# Editing a minibinder against an N-acetyltransferase domain

The target is an N-acetyltransferase domain-containing protein, and the sequence shown may be a single domain of it. Its binding site spans strands, helices and loops, mixing charged side chains with aromatic and aliphatic ones.

Target sequence: MQLELKPFKEATKEHYQLLLDADPSKEAISKYLDRSFCFEARKGTDLVGVFILLPTRPDTVEIVNVAVAETYQNRGIGTQLLEAALRWAADNSYKVVEIGTGSTSFGQLYLYQKCGFRIVGVDSDFFIEHYKEPIIENNLRLRDMIRLRKYLY

Starting 79-residue minibinder: MSDRDSPAVRAFLRALRRAANGREGVGFVPYPLIMDLMSDDEEYLLEVSSSMELAQHDGDDAAFERYRARFLAAWRRIE

Here is the predicted structure of the unmutated complex.
């Protein structure tokens, strides 16, 4: 699918609706957007996807949010967004890209590993310790954060 | 707020110290959730830990030991 990728500086209501699909914490989103490199993907006027890159350490950027609009899912767009994020990071001299996802997020785990990310750790009980309400995903109680990393060199 | 007593930041810093002692890579941290709670000294520990991770990945034992020593020295200043 041909998509137009553009940076954005200020998130609109439309952006927030999509960002909240990937990260239900508006407080967290509002905190990291000002420190992040933000990108939108469009087909015509339709907002199809977003990805947000946050520098977290020297030579390291994290994909703190990546989302594809529901009606556009399962068309390879997630792969396109991740490859664009990886290319941007390499072009901007970052050496490491990181991403975290839930242990019950099977589709994301497949997608990230397909894009060359490798599992490097588990933050056990992350979603118990940092979220007030239980999260149910794929009919399982989500407890653990799986950490993935790709070295660009 | 008393950010020095934050359980989330303290748990994260202990994970970094375990990585420094165990010759493991840095585990995932909820940085987007705690980034406003960390002091400059605590952020420095994160920076040195990142350098240790790259040295470990590169197989550069001399650089790893230099960064590990720097991490442990900085840790003593905040303990």
């Amino acid at each position: 699918m041909q998509l137009e990728l553009k940076p954005f500086k200020e998130a609109t209501k439309e952006h927030y609706q999509l960002l909240l699909d990937a990260d239900p914490s508006k407080e967290a989103i509002s905190k990291y957007l000002d420190r992040s490199f933000c990108f939108e993907a469009r087909k015509g006027t339709d907002l199809v996807g977003v990805f947000i890159l946050l520098p977290t350490r020297p030579d390291t950027v994290e994909i703190v949010n990546v989302a594809v609009a529901e009606t556009y899912q399962n068309r390879g767009i997630g792969t396109q967004l991740l490859e664009a994020a990886l290319r941007w990071a390499a072009d901007n001299s970052y050496k490491v890209v990181e991403i975290g996802t839930g242990s019950t997020s099977f589709g994301q785990l497949y997608l990230y590993q397909k894009c060359g990310f490798r599992i490097v750790g588990v933050d056990s009980d992350f979603f118990i310790e940092h979220y007030k309400e239980p999260i149910i995903e794929n009919n399982l109680r989500l407890r653990d954060m799986i950490r993935l990393r790709k070295y660009l060199y | 707020m008393s950010d020095r007593d934050s359980p989330a930041v303290r748990a994260f810093l202990r994970a970094l110290r375990r990585a420094a002692n165990g010759r493991e890579g840095v585990g995932f941290v909820p940085y987007p959730l705690i980034m406003d709670l960390m002091s400059d000294d605590e952020e420095y520990l994160l920076e040195v830990s990142s350098s240790m991770e790259l040295a470990q990945h590169d197989g550069d034992d001399a650089a790893f030991e230099r960064y590990r020593a720097r991490f442990l020295a900085a840790w003593r200043r905040i303990e």

Every structure and binding outcome here is computed, and none has been measured. Each round edits the current lead, the best design so far, and is judged against it.

## Round 1

What happens with F28W, in binder helix 2?

Result: The ranking is about level, and the start remains the current lead. F28 rests against target R147. Tryptophan keeps that contact, reaches target D123 and F126, and hydrogen-bonds to target E62. Losses elsewhere may offset these gains: binder V26 gives up its backbone hydrogen bond to target R149, and binder L33 leaves target F126.

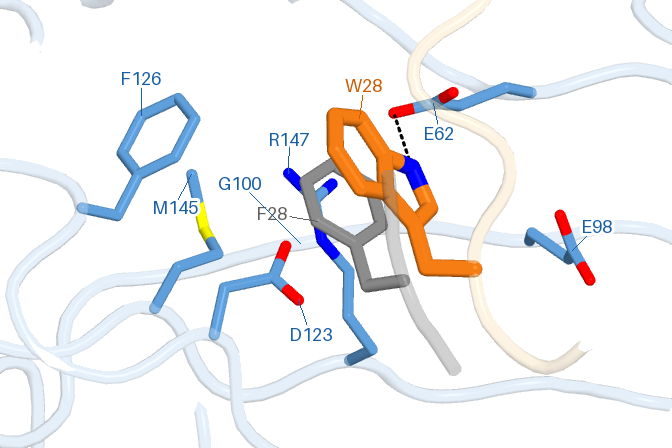
F28W near target E62, D123, F126 and R147, with the old side chain gray, the new one orange and target residues blue. These views use one predicted model apiece and draw its polar contacts as dashes; some don't hold up in repeat predictions, and the text doesn't count them.

## Round 2

How does P30W, in helix 2, fare?

Result: It ranks far higher and becomes the current lead. Proline touches only target F126, whereas tryptophan spans target A28, Y32, F126 and M145. The broad ring probably buries more hydrophobic surface, outweighing the lost hydrogen bond between binder V26 and target R149.

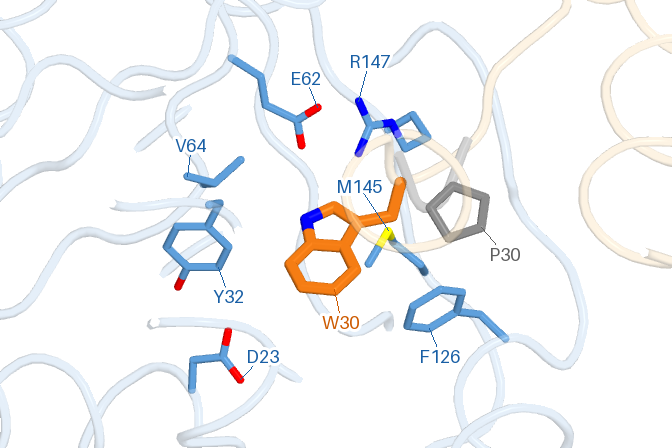
P30W beside target Y32, F126 and M145.

## Round 3

What follows from Y31L and P32L in helix 2, plus E53Q in helix 3?

Result: The combination is a poorer predicted binder and is dropped. Binder L31 keeps target T56 but loses target L54, while binder L32 keeps target Y32 but loses target L54 and V64. Glutamine trades E53's salt bridge with target R149 for hydrogen bonds to target R149 and Y151. Thinner packing and lost charge may both matter.

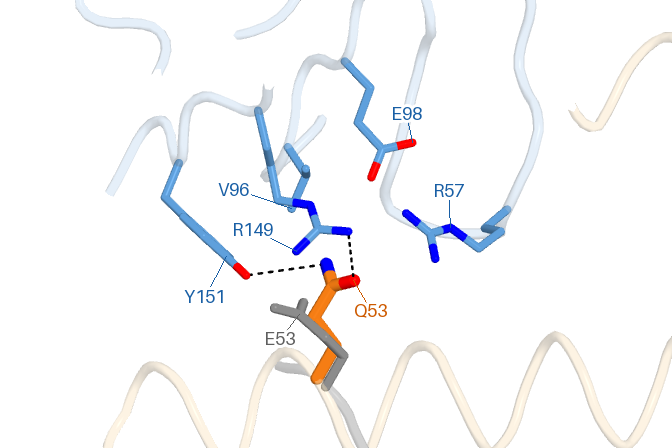
E53Q among target R57, R149 and Y151.

## Round 4

How do F28M, V29S and I34V perform together in helix 2?

Result: The calculation favors them, and all three enter the current lead. Binder residue 28 moves from target G121 and R147 to T56 and R57. Where valine only grazes target D123 and R147, S29 hydrogen-bonds to both and nestles against target F126 and M145. The backbone of binder G27 also bonds to D123, and binder W30 exchanges target Y32 and M145 for D123. Neither I34 nor V34 makes lasting contact. Serine's small hydroxyl plausibly suits this charged spot, but no edit can take sole credit.

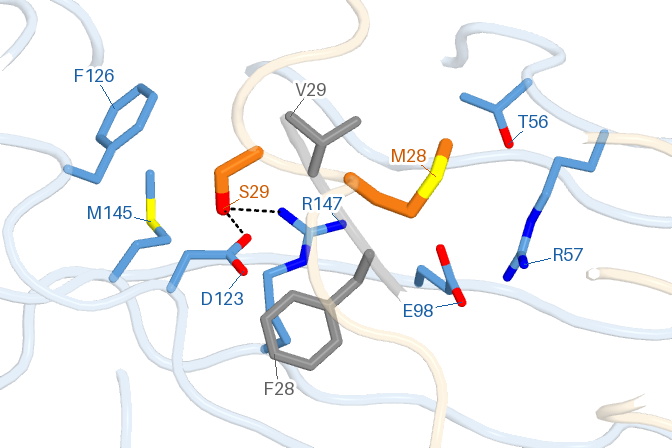
F28M and V29S with target T56, R57, D123 and R147.

## Round 5

What does M28W do?

Result: The design ranks far lower, so methionine stays. Tryptophan keeps target R57 but swaps target T56 for E98. Binder G27 loses its bond to target D123, and binder S29 sits less snugly against target D123 and F126. The bulky ring, tolerated in the starting design, may disturb this newer arrangement.

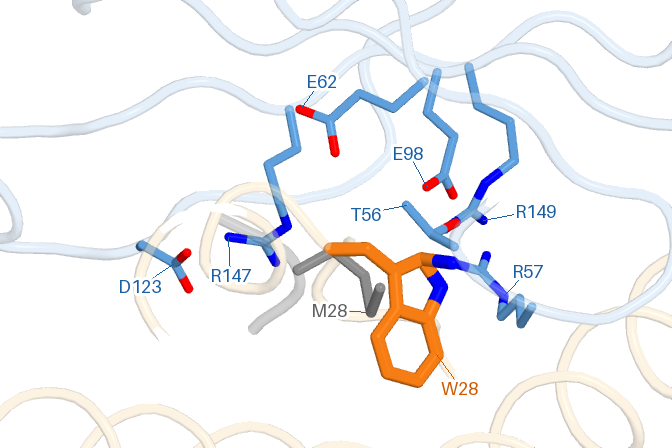
M28W near target T56, R57, E98 and D123.

## Round 6

What if M28W comes with G25P in the preceding loop and M35V in helix 2?

Result: This set is strongly disfavored by the calculation and is discarded. Binder residue 25 merely brushes target V120 either way, and W28 again loses target T56. Binder M35 reaches target K31, Y32, R35 and L54, but the shorter valine retains only R35. Binder D36 also loses its salt bridge to R35. Since M28W is costly alone, the other edits' share is uncertain.

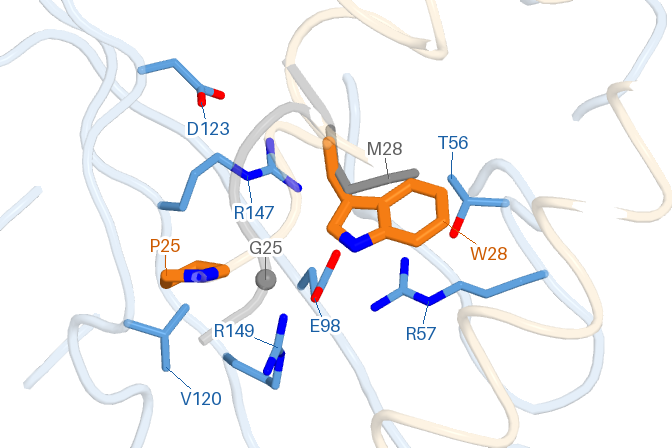
M28W and G25P with target T56, R57 and V120.

## Round 7

How does E53A compare?

Result: It is a much poorer predicted binder, and the current lead stands. Binder E53 forms salt bridges with target R57 and R149, despite lying near the like-charged target E98. Alanine cannot pair with these arginines, a likely cause, although the variant has no reliable modelled placement to inspect.

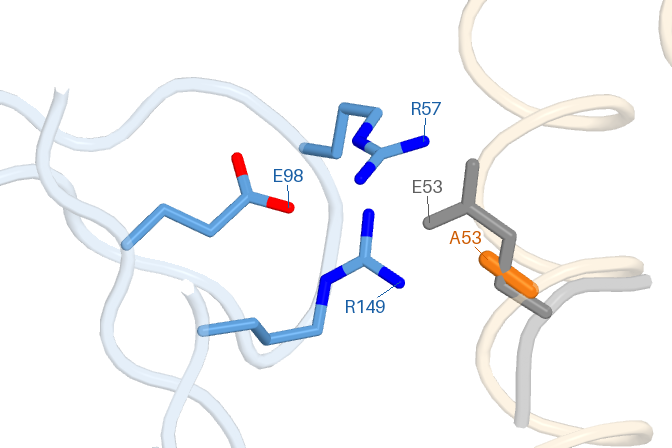
E53A laid onto the earlier design's pose, near target R57, E98 and R149.

## Round 8

What is the effect of Y31I?

Result: The ranking hardly moves, and tyrosine is retained. Binder Y31 lies against target L54 and T56, while isoleucine meets only T56. Among other shifts, binder R14 gains a salt bridge to target E129 and binder G27 loses its bond to target D123. Gains and losses may roughly cancel.

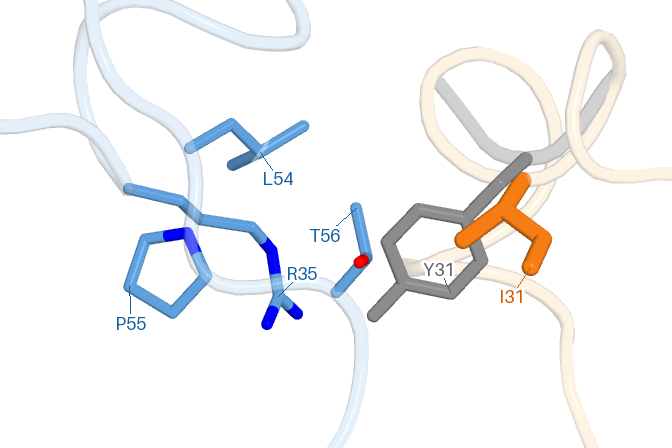
Y31I beside target L54 and T56.

## Round 9

What comes of S29K and Y31L together with L54W in helix 3?

Result: The variant ranks far lower and is set aside. In the current lead, binder S29 bonds to target D123 and R147, binder Y31 touches target L54 and T56, and binder L54 meets target Y151 and Y153. Lysine may be too long for serine's niche, but the variant cannot be placed with confidence, leaving the cause unresolved.

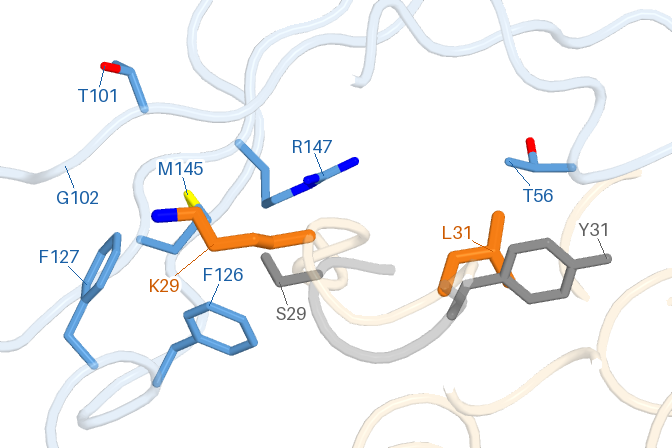
S29K and Y31L laid onto the earlier design's pose, with target T56, F126, M145 and R147.

## Round 10

How does W30S fare alongside L54R and H57R in helix 3?

Result: The calculation strongly disfavors the trio, and none is kept. Binder W30 covers target D123, F126 and H130, hydrogen-bonding to the last, while binder L54 and H57 lean on target Y151 and Y153. No dependable pose emerges for the variant. Removing the large ring and adding neighboring positive charges could each contribute.

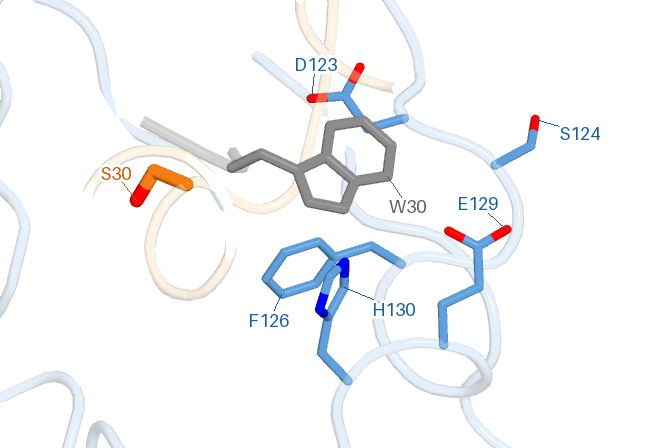
W30S laid onto the earlier design's pose, near target D123, F126 and H130.

## Round 11

What does the loop edit V26N bring?

Result: It ranks lower, so valine stays. V26 skims target G121, V122 and D123, whereas N26 makes a backbone hydrogen bond to D123. The contacts do not explain the decline.

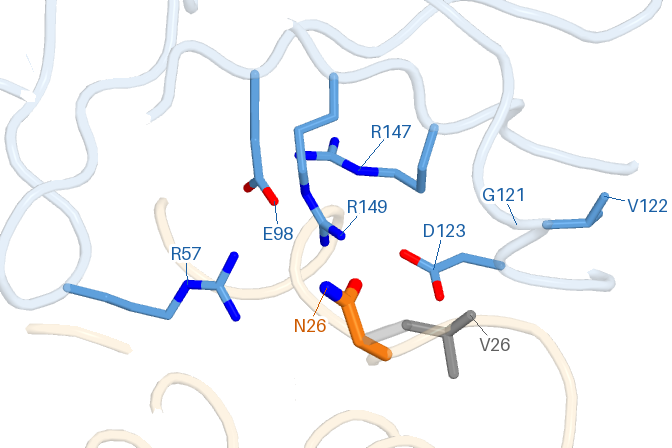
V26N beside target G121, V122 and D123.

## Round 12

What happens when Y31I, L33F and E53S are combined?

Result: They give a far poorer predicted binder and are dropped. Binder I31 again loses target L54. In helix 2, F33 keeps leucine's contacts with target F126 and H130 and adds target A28. Binder S53 hydrogen-bonds to target R149 in place of glutamate's salt bridges. Round 7 makes the lost charge a reasonable suspect, though L33F is never tested alone.

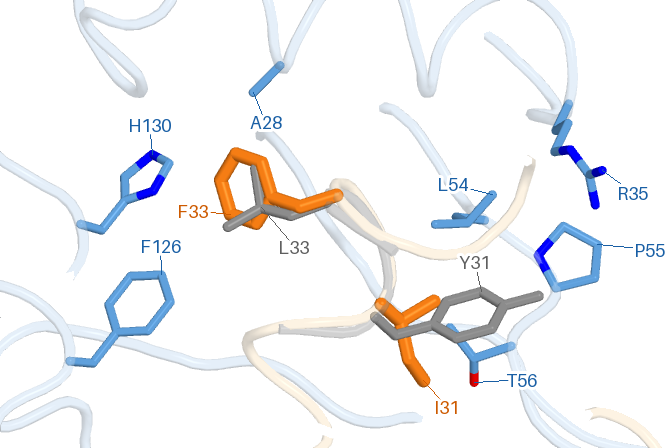
L33F and Y31I with target A28, L54, T56, F126 and H130.

## Round 13

Where does Y31Q rank?

Result: Lower than the current lead, which is kept. Glutamine gives up tyrosine's hold on target L54 and T56 and finds no stable partner. Binder G27 and S29 also lose their backbone bonds to target D123. Because isoleucine is tolerated, this patch seems to prefer a hydrophobic side chain without requiring a ring.

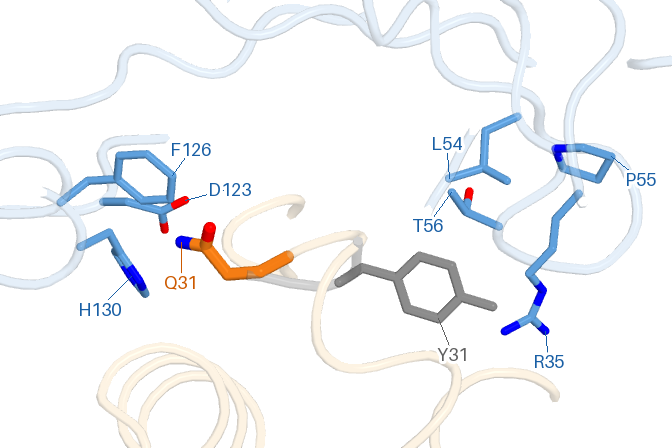
Y31Q near target L54, T56 and D123.

## Round 14

How does the design respond to E53L?

Result: Leucine is heavily disfavored by the calculation, and glutamate remains. L53 settles along target P55, T56, R57 and P58, but the salt bridges to target R57 and R149 are gone. Binder G27 and W30 also lose contacts with target D123. Nonpolar packing apparently cannot replace charge pairing here.

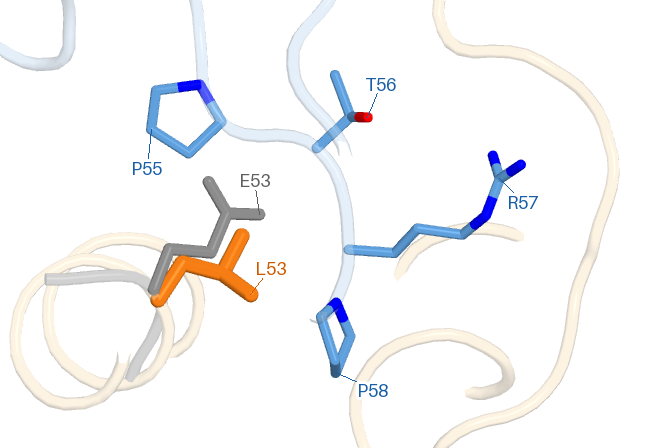
E53L with the old binder laid onto the new pose, beside target P55, T56, R57 and P58.

## Round 15

What about E47D, in helix 3?

Result: It is a better predicted binder and becomes the current lead. Aspartate keeps the negative charge on a side chain one carbon shorter. Both residues touch target P58, so the contacts leave the gain unexplained.

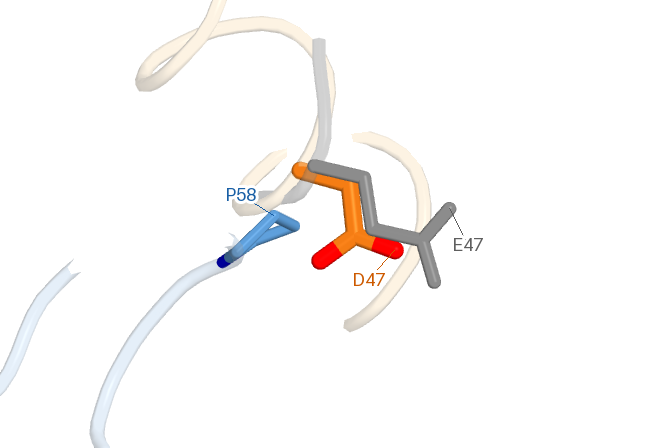
E47D next to target P58.

## Round 16

How do L33D, L54F and H57R perform together?

Result: They rank far lower and are not carried forward. Binder D33 hydrogen-bonds to target H130 but loses leucine's contact with target F126. Binder residue 54 leaves target Y151 and Y153 for V96, and binder R57 keeps only Y151 of that pair. Binder D47 also parts from target P58. Reduced coverage of the target's aromatic rings is a plausible shared cause.

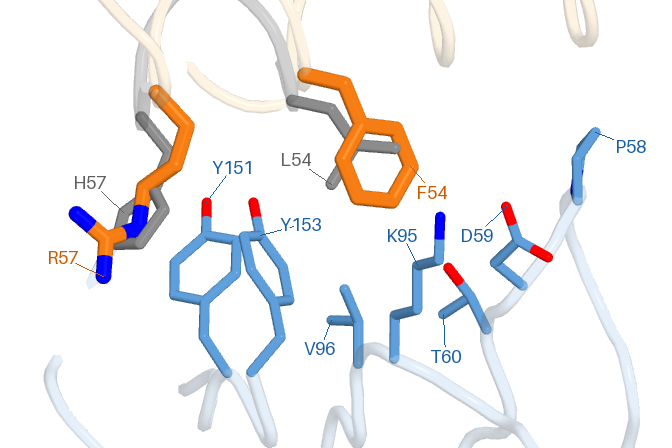
L54F and H57R with target V96, Y151 and Y153.

## The final design

The best design carries F28M, V29S, P30W, I34V and E47D. It ranks far higher than the start, and its interface is predicted with confidence.

Final sequence: MSDRDSPAVRAFLRALRRAANGREGVGMSWYPLVMDLMSDDEEYLLDVSSSMELAQHDGDDAAFERYRARFLAAWRRIE

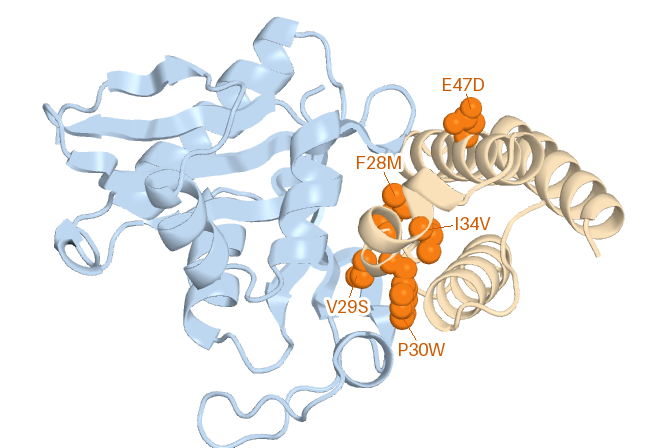
The whole final complex, with the target pale blue, the binder pale orange and side chains that differ from the start as orange spheres.

## What this target wants

The predictions most clearly favor tryptophan at binder position 30, against target F126, and glutamate at binder position 53, paired with target R57 and R149. Flexible M28 and small, polar S29 are favored as part of a group, with binder S29 and the G27 backbone bonding to target D123. Binder position 31 accepts tyrosine or isoleucine. Aspartate is preferred to glutamate at 47, and valine to asparagine at 26, for unclear reasons.

Combined edits give weaker support for keeping binder L33 against target F126 and H130, binder M35 and D36 beside target R35, and binder L54 and H57 against target Y151 and Y153.

In the binder, the predictions argue against a neutral residue at 53, glutamine at 31, and tryptophan at 28 once S29 and W30 are present. Added contacts alone do not ensure a higher rank, especially when existing salt bridges or hydrogen bonds are lost.